A binder for this site on the putative HxlR-type transcriptional regulator of Erwinia billingiae had to match two kinds of surface at once. Valines and a proline formed a nonpolar patch along the target's strands and the loop between them, while the neighbouring region mixed a phenylalanine with arginines, a lysine and polar amides. All structures and binding outcomes described here were computed, and none came from an experiment.

Target sequence: MSSSTPQQLESSRVILEELTSKWTLLVLNELCHGPVRFNALRRAMPDITQKALTQTLRRLEANGFITRTVLTQSPVAVIYEISALGRSLEPHLQAILLWVEQNKGEIEAAKRNWVG

Starting minibinder, 94 residues: GARRRFDEVAEEIIEAAQYILDNFDDPRERQRGIRRYQRLLAELRDLAQEIGEKLYEDIKMALLVGFDIIYDSDSQEEVRQAHENAIEDIEELL

Folding the sequences together gives this model.
């Protein structure tokens, strides 16, 4: 009764890589505040490019963390909303973000003092 | 059939986006292009659903994301970039 095959181990690594990719947790954090139009999300995160946001949202959707609704009657809108699965990640996401805020000064100091 | 009509409608949408860019400083003409884009998206949605293939759904979504930026933008450069990004996304799918 093996619980790990090469495919199972690879799947976990892929999911972890996707969750830790550059914009993923920040985009998910924005969606924790409620449903959002694509363009509003893009404007809320001015450093992200449209392509990066599109790719991030596709990954989040593919993993089941968000859902997408397309309104084609006035007004036309592409709306993203966090799913129940994505919401279950929220406490972990908030813990990570809080830890970063509390410790980034120490991390920056370590980087300045590192000799190599 | 549906695939041929889809291709025609997608091309017309690309033309509507270019029309919006070409007429950006004329609010009436810009709005005319926006309304055309929106009407064509409704047809594209129906065709994508009829075809039932991921490729066509993905092409439709690229054009919908482009429209979501274009229809309420006050920046010609933003509209141009959204138009170019939609074309690039489609080219990567093909």
């Amino acid at each position: 009764m093996s619980s790990s095959t090469p495919q199972q181990l690879e799947s976990s690594r892929v999911i972890l890589e996707e969750l830790t990719s550059k914009w993923t947790l920040l985009v998910l954090n924005e969606l924790c505040h409620g449903p959002v139009r694509f363009n509003a999300l893009r404007r809320a995160m001015p450093d992200i490019t449209q392509k990066a946001l599109t790719q991030t949202l596709r990954r989040l959707e593919a993993n089941g963390f968000i859902t997408r609704t397309v309104l084609t009657q006035s007004p036309v809108a592409v709306i993203y909303e966090i799913s129940a699965l994505g919401r279950s990640l929220e406490p972990h996401l908030q813990a990570i973000l809080l830890w970063v805020e509390q410790n980034k000064g120490e991390i920056e100091a370590a980087k300045r003092n590192w000799v190599g | 059939g549906a695939r041929r009509r889809f291709d025609e409608v997608a091309e017309e949408i690309i033309e509507a986006a270019q029309y919006i860019l070409d007429n950006f400083d004329d609010p009436r003409e810009r709005q005319r292009g926006i309304r055309r884009y929106q009407r064509l998206l409704a047809e594209l949605r129906d065709l994508a659903q009829e075809i039932g293939e991921k490729l066509y759904e993905d092409i439709k979504m690229a054009l919908l994301v482009g429209f979501d930026i274009i229809y309420d933008s006050d920046s010609q450069e933003e509209v141009r970039q959204a138009h170019e990004n939609a074309i690039e996304d489609i080219e990567e799918l093909l």

The starting binder met the target mainly through helix 3, with helix 2 beside the nonpolar patch and helix 4 facing charged and polar residues. Each step was made from the incumbent, the best design up to that point, and compared with it.

Step 1 made the substitution Q38D in helix 2, and the variant was expected to bind more weakly than the incumbent. Binder Q38 had rested against target V76. The variant could not be placed reliably on the target, so no new contacts were available to explain the loss. The starting design was retained.

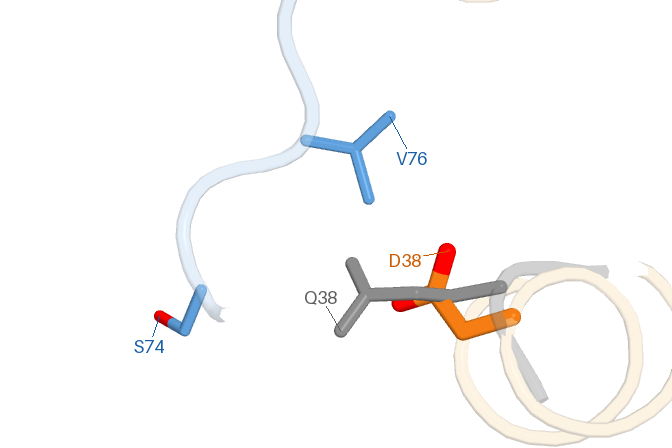
Q38D laid onto the earlier design's pose near target S74 and V76, with the old side chain gray, the new one orange and target residues blue. These views use one predicted model apiece and draw its polar contacts as dashes; the text counts only contacts that most of the models share.

Step 2 combined R45Y in helix 2 with V65I in helix 3, and predicted binding was far better than the incumbent's. Binder R45 had touched target T72, whereas Y45 reached V70 as well; I65 kept the valine's contact with target F38. Binder Q38 and D68 gained hydrogen bonds to the backbone of target V76 and V78, respectively. Fuller nonpolar packing plausibly helped, though neither substitution could be credited alone. Both were carried forward.

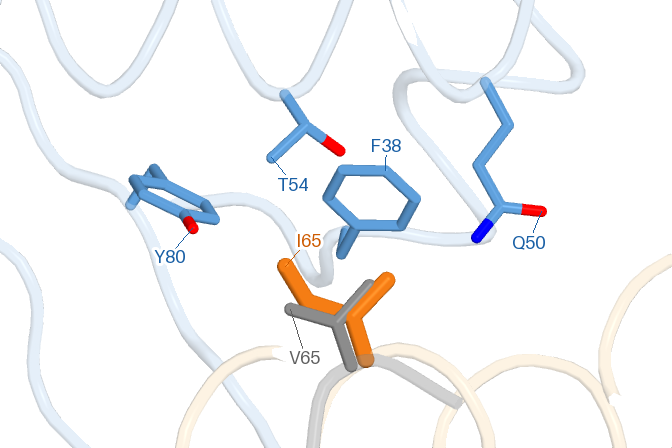
V65I with target F38, Q50, T54 and Y80.

Step 3, I69L in helix 3, was predicted to reduce affinity sharply. Binder I69 had fitted against target F38, N39 and Q50, and the leucine variant gave no dependable binding geometry. Since the two side chains are isomers, the position of the branch probably mattered. I69 stayed.

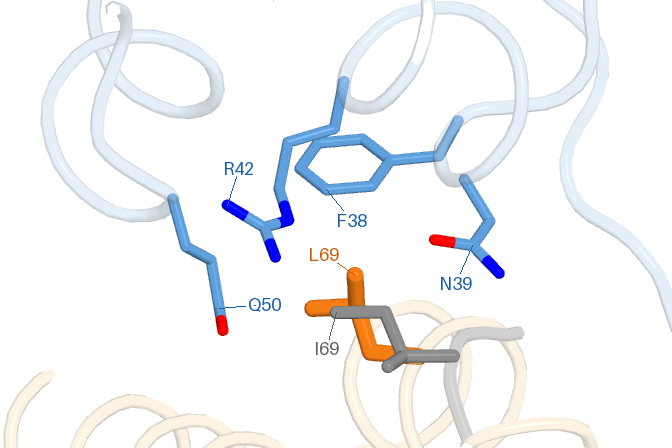
I69L with target F38, N39, R42 and Q50.

With N85D in helix 4 at step 4, the target was engaged less well in the model. Aspartate still touched target Q50 but lost the asparagine's hydrogen bond to it, possibly because a carboxylate cannot act as a donor. The backbone hydrogen bonds gained in step 2 also disappeared, and N85 was kept.

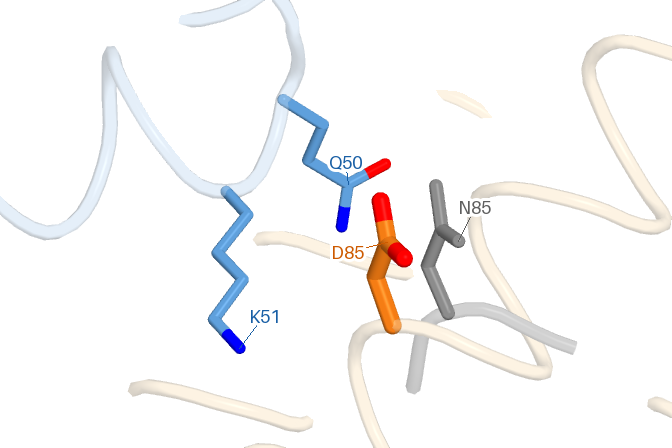
N85D with target Q50 and K51.

Step 5 applied Q38D to the design carrying Y45 and I65, and binding was expected to be stronger than the incumbent's. Like the glutamine, D38 touched target P75 and hydrogen-bonded to the V76 backbone, but it traded packing against V76 for packing and a hydrogen bond with S74. The contrast with step 1 suggested that this short acceptor suited the target's loop only with suitable support elsewhere in the binder. D38 joined the incumbent.

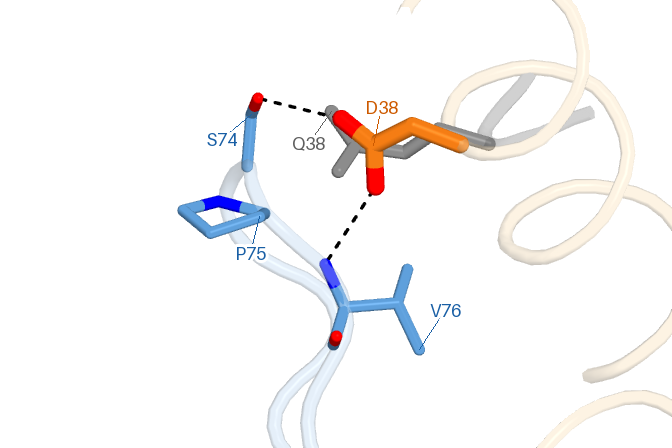
Q38D with target S74, P75 and V76.

After D68I in helix 3 at step 6, computed binding was far worse. Binder D68 had formed a salt bridge with target R37 and hydrogen bonds to the backbone of F38 and N39. Isoleucine still lay against target F38 and V78, and its own backbone bonded to N39, but a hydrocarbon side chain could not supply the carboxylate's polar interactions. D68 stayed.

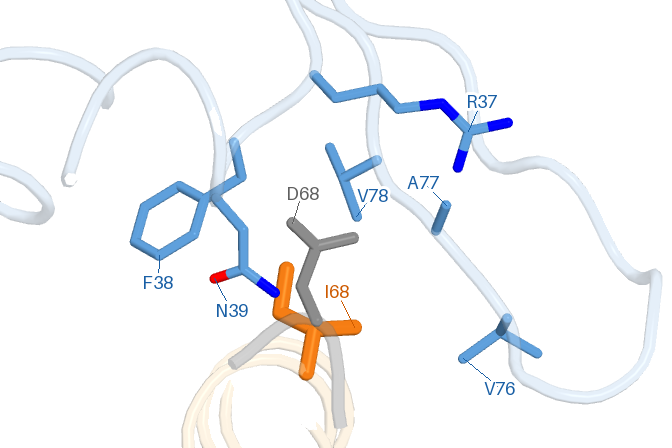
D68I with target R37, F38, N39 and V78.

Step 7 paired E78Q with E92R in helix 4, and the prediction classed the pair as strongly affinity-reducing. Binder E78 had made salt bridges with target R42 and R43, whereas Q78 only touched and hydrogen-bonded to R42. R92 replaced a salt bridge to target K51 with a close approach of like charges. Either change could have weakened attraction to this basic surface, and neither was kept.

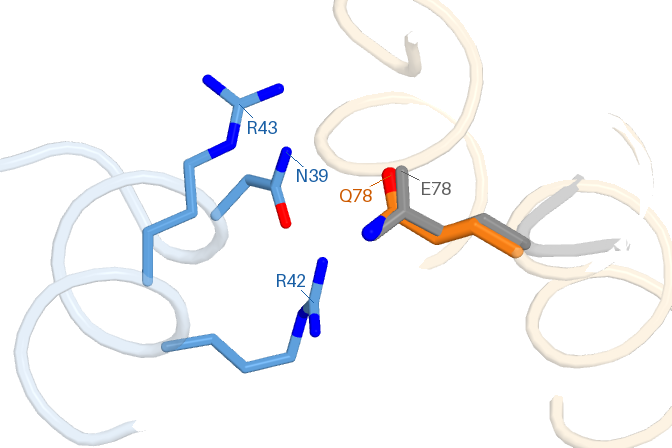
E78Q with target N39, R42 and R43.

With D38T in place at step 8, modelled engagement was much poorer than the incumbent's. Threonine only grazed target V76, giving up the aspartate's hydrogen bonds to S74 and the V76 backbone. A branched, neutral side chain apparently could not meet the loop in the same way, and D38 remained.

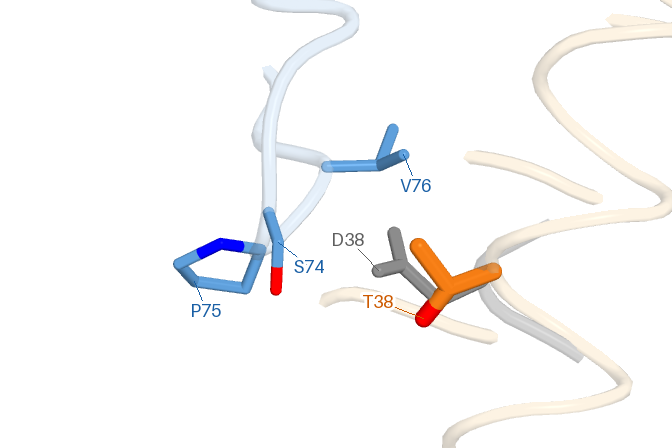
D38T with target S74, P75 and V76.

For the D72L variant of step 9, far weaker binding was expected. Binder D72, in helix 3, had paired with target R37 and hydrogen-bonded to N39. A leucine side chain can do neither, a likely reason for the loss, although the variant's placement was too uncertain to inspect. It was dropped.

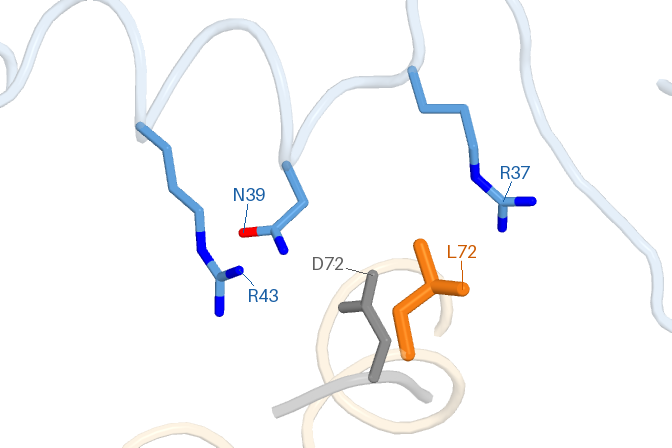
D72L with target R37, N39 and R43.

Predicted binding after F67M at step 10 was far worse than the incumbent's. The ring of binder F67, in helix 3, had leaned on target V76, while methionine found no lasting contact. A broad, rigid ring may have covered this loop better than a flexible chain could. F67 was retained.

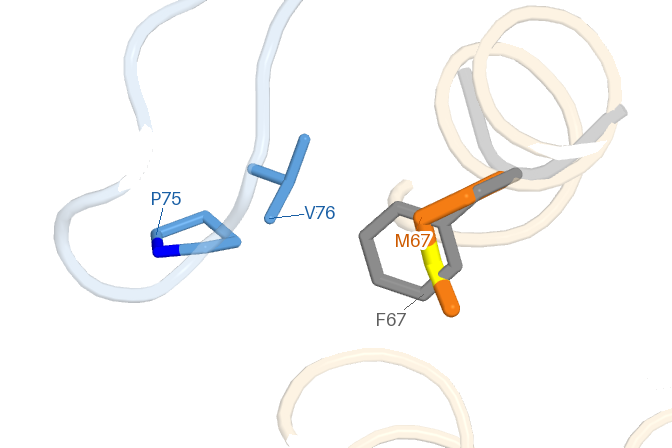
F67M with target P75 and V76.

Step 11, K60F in helix 3, was computed to enhance affinity. The lysine had made no consistent contact, but phenylalanine settled against target V70, and binder L64 gained contacts with target A77 and V78. The benefit probably came from wider coverage of the nonpolar strands. This variant became the incumbent.

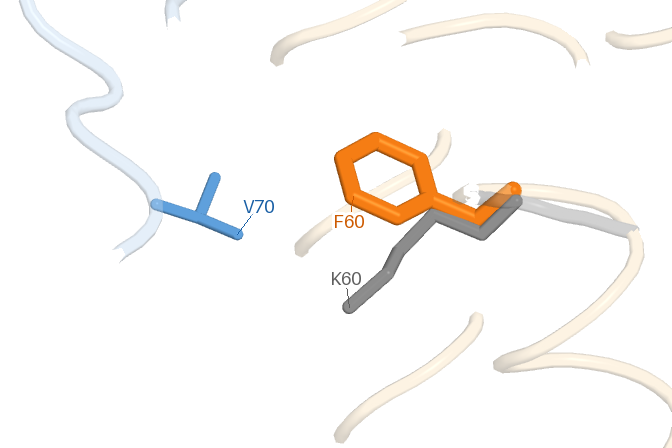
K60F with target V70.

With D68Y at step 12, the target was predicted to be engaged far less well. Tyrosine touched target R37, F38, N39 and A77 and hydrogen-bonded to R37, yet the salt bridge and the bond to the F38 backbone were gone. Together with D68I, this suggested that packing could not replace a compact negative charge here. The substitution was discarded.

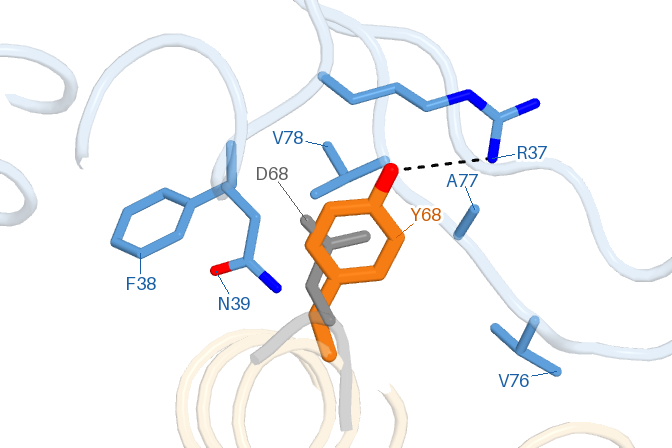
D68Y with target R37, F38, N39 and A77.

Step 13 introduced S73T in a binder loop, and binding was expected to be on par with the incumbent's. Both side chains merely brushed target R43, leaving the added methyl little to do. Binder I69 lost its contact with target R42 at no evident cost. S73 stayed.

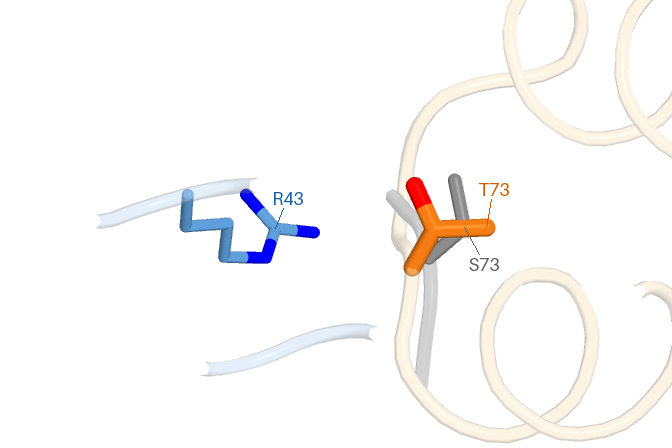
S73T with target R43.

After I65Y and F67V together at step 14, modelled binding was much worse. Binder I65 had sat against target F38 and Q50, whereas tyrosine lay against T54, R58 and Y80. V67 lost the ring's contact with target P75 and scarcely reached V76 and A77. Displaced packing at one position, lost reach at the other, or both could have been responsible. Neither substitution was kept.

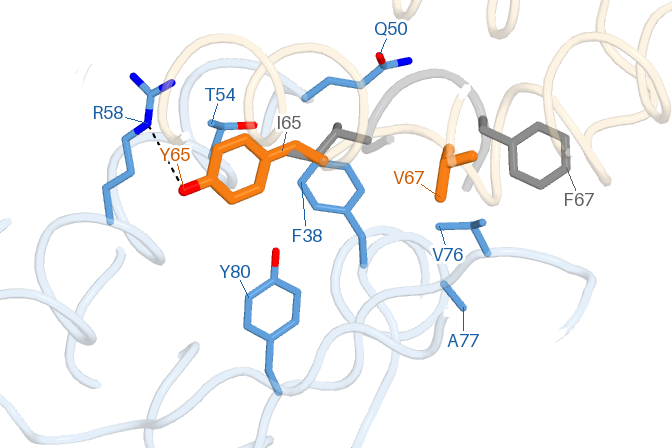
I65Y and F67V with target F38, Q50, T54, R58, V76, A77 and Y80.

Step 15 combined M61D in helix 3 with N85D, a pair predicted to reduce affinity. D61 exchanged the methionine's packing against target R68 and V78 for salt bridges with R58 and R68, while binder E57 lost its own bridge to R68. D85 again lacked the hydrogen bond to target Q50. Because N85D had been unfavorable alone, the effect of M61D remained unresolved. The incumbent stood.

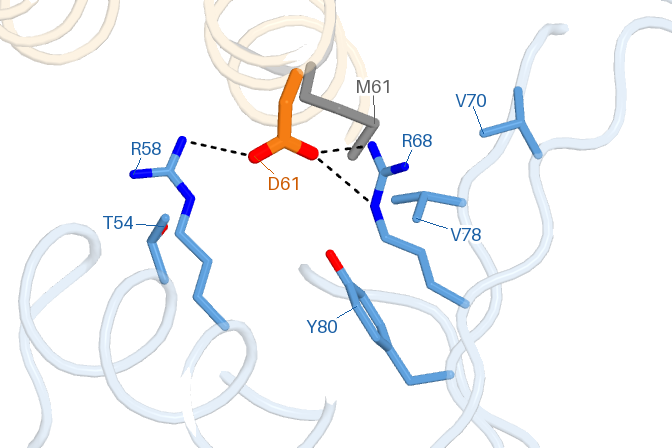
M61D with target R58, R68, V70 and V78.

With D58Q in helix 3 at step 16, computed engagement was about equal to the incumbent's. Binder D58 had only skimmed target R58, and glutamine held no persistent contact, so there was apparently little to lose. D58 was retained.

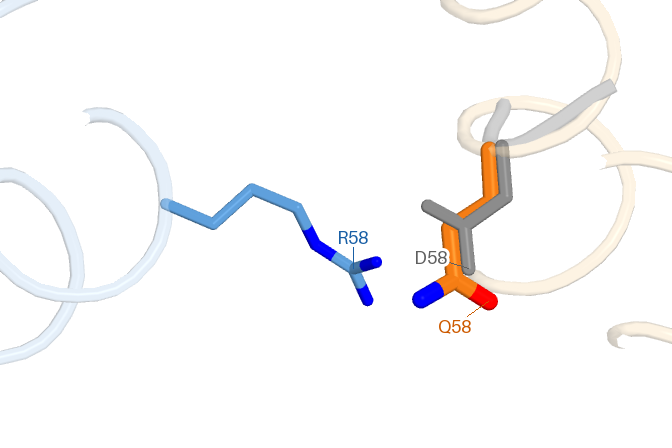
D58Q with target R58.

For Y71W in helix 3 at step 17, expected binding was about the same as the incumbent's. Tryptophan preserved the tyrosine's contact with target P75 and also reached R37, but the added contact brought no clear advantage. Y71 stayed.

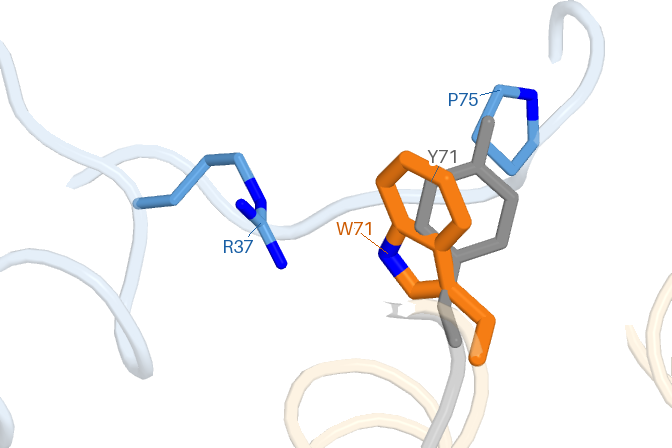
Y71W with target R37 and P75.

Predicted binding after E57A in helix 3 at step 18 was on par with the incumbent's. Alanine removed a salt bridge to target R68 and offered no stable contact in return. That ion pair may have gained little over leaving both charges in water. The substitution was not adopted.

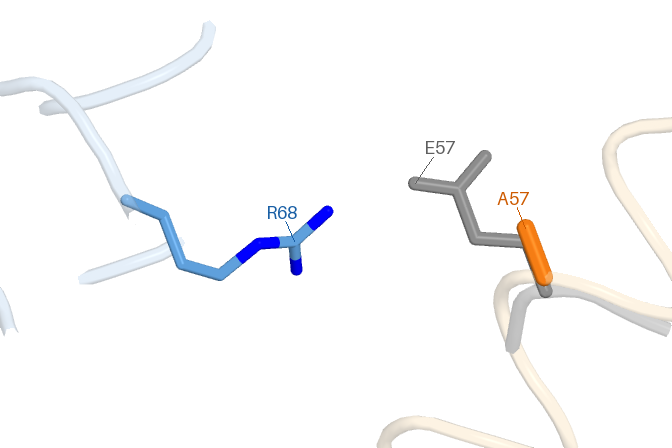
E57A with target R68.

The best design overall was that of step 11, carrying Q38D, R45Y, K60F and V65I. It was predicted to bind far better than the start, and its interface was modelled with confidence.

Final sequence: GARRRFDEVAEEIIEAAQYILDNFDDPRERQRGIRRYDRLLAELYDLAQEIGEKLYEDIFMALLIGFDIIYDSDSQEEVRQAHENAIEDIEELL

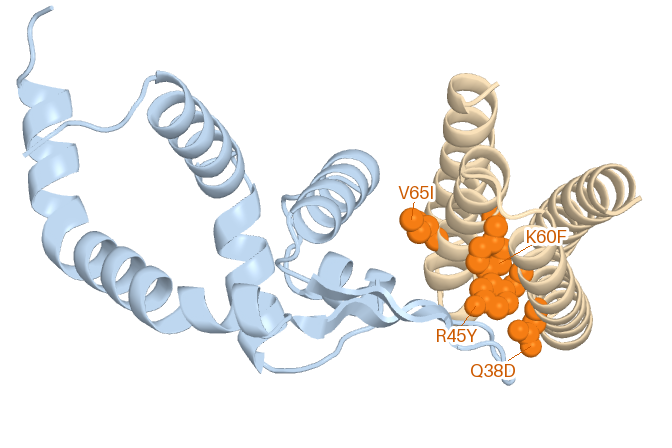
The whole final complex, with the target pale blue, the binder pale orange and the side chains that differ from the start as orange spheres.

The predictions favored a binder with broad nonpolar coverage of the target's strands and loop: aromatic Y45 and F60 over target V70, F67 against target P75, and M61 and L64 alongside. Near target F38 they favored isoleucine at binder positions 65 and 69, although I65 was never tested apart from another substitution. Binder positions 57, 58, 71 and 73 tolerated the changes tried.

For the polar contacts, the predictions favored aspartates at binder positions 68 and 72 facing target R37 and N39, asparagine at 85 facing target Q50, and the glutamates at 78 and 92, tested only together, facing target R42 and K51. Aspartate at binder position 38 suited the target's S74 loop once Y45 and I65 were present. The changes to avoid were replacing those acids with neutral or positive side chains, removing the amide at 85, shifting the branch at 69 and giving up the ring at 67.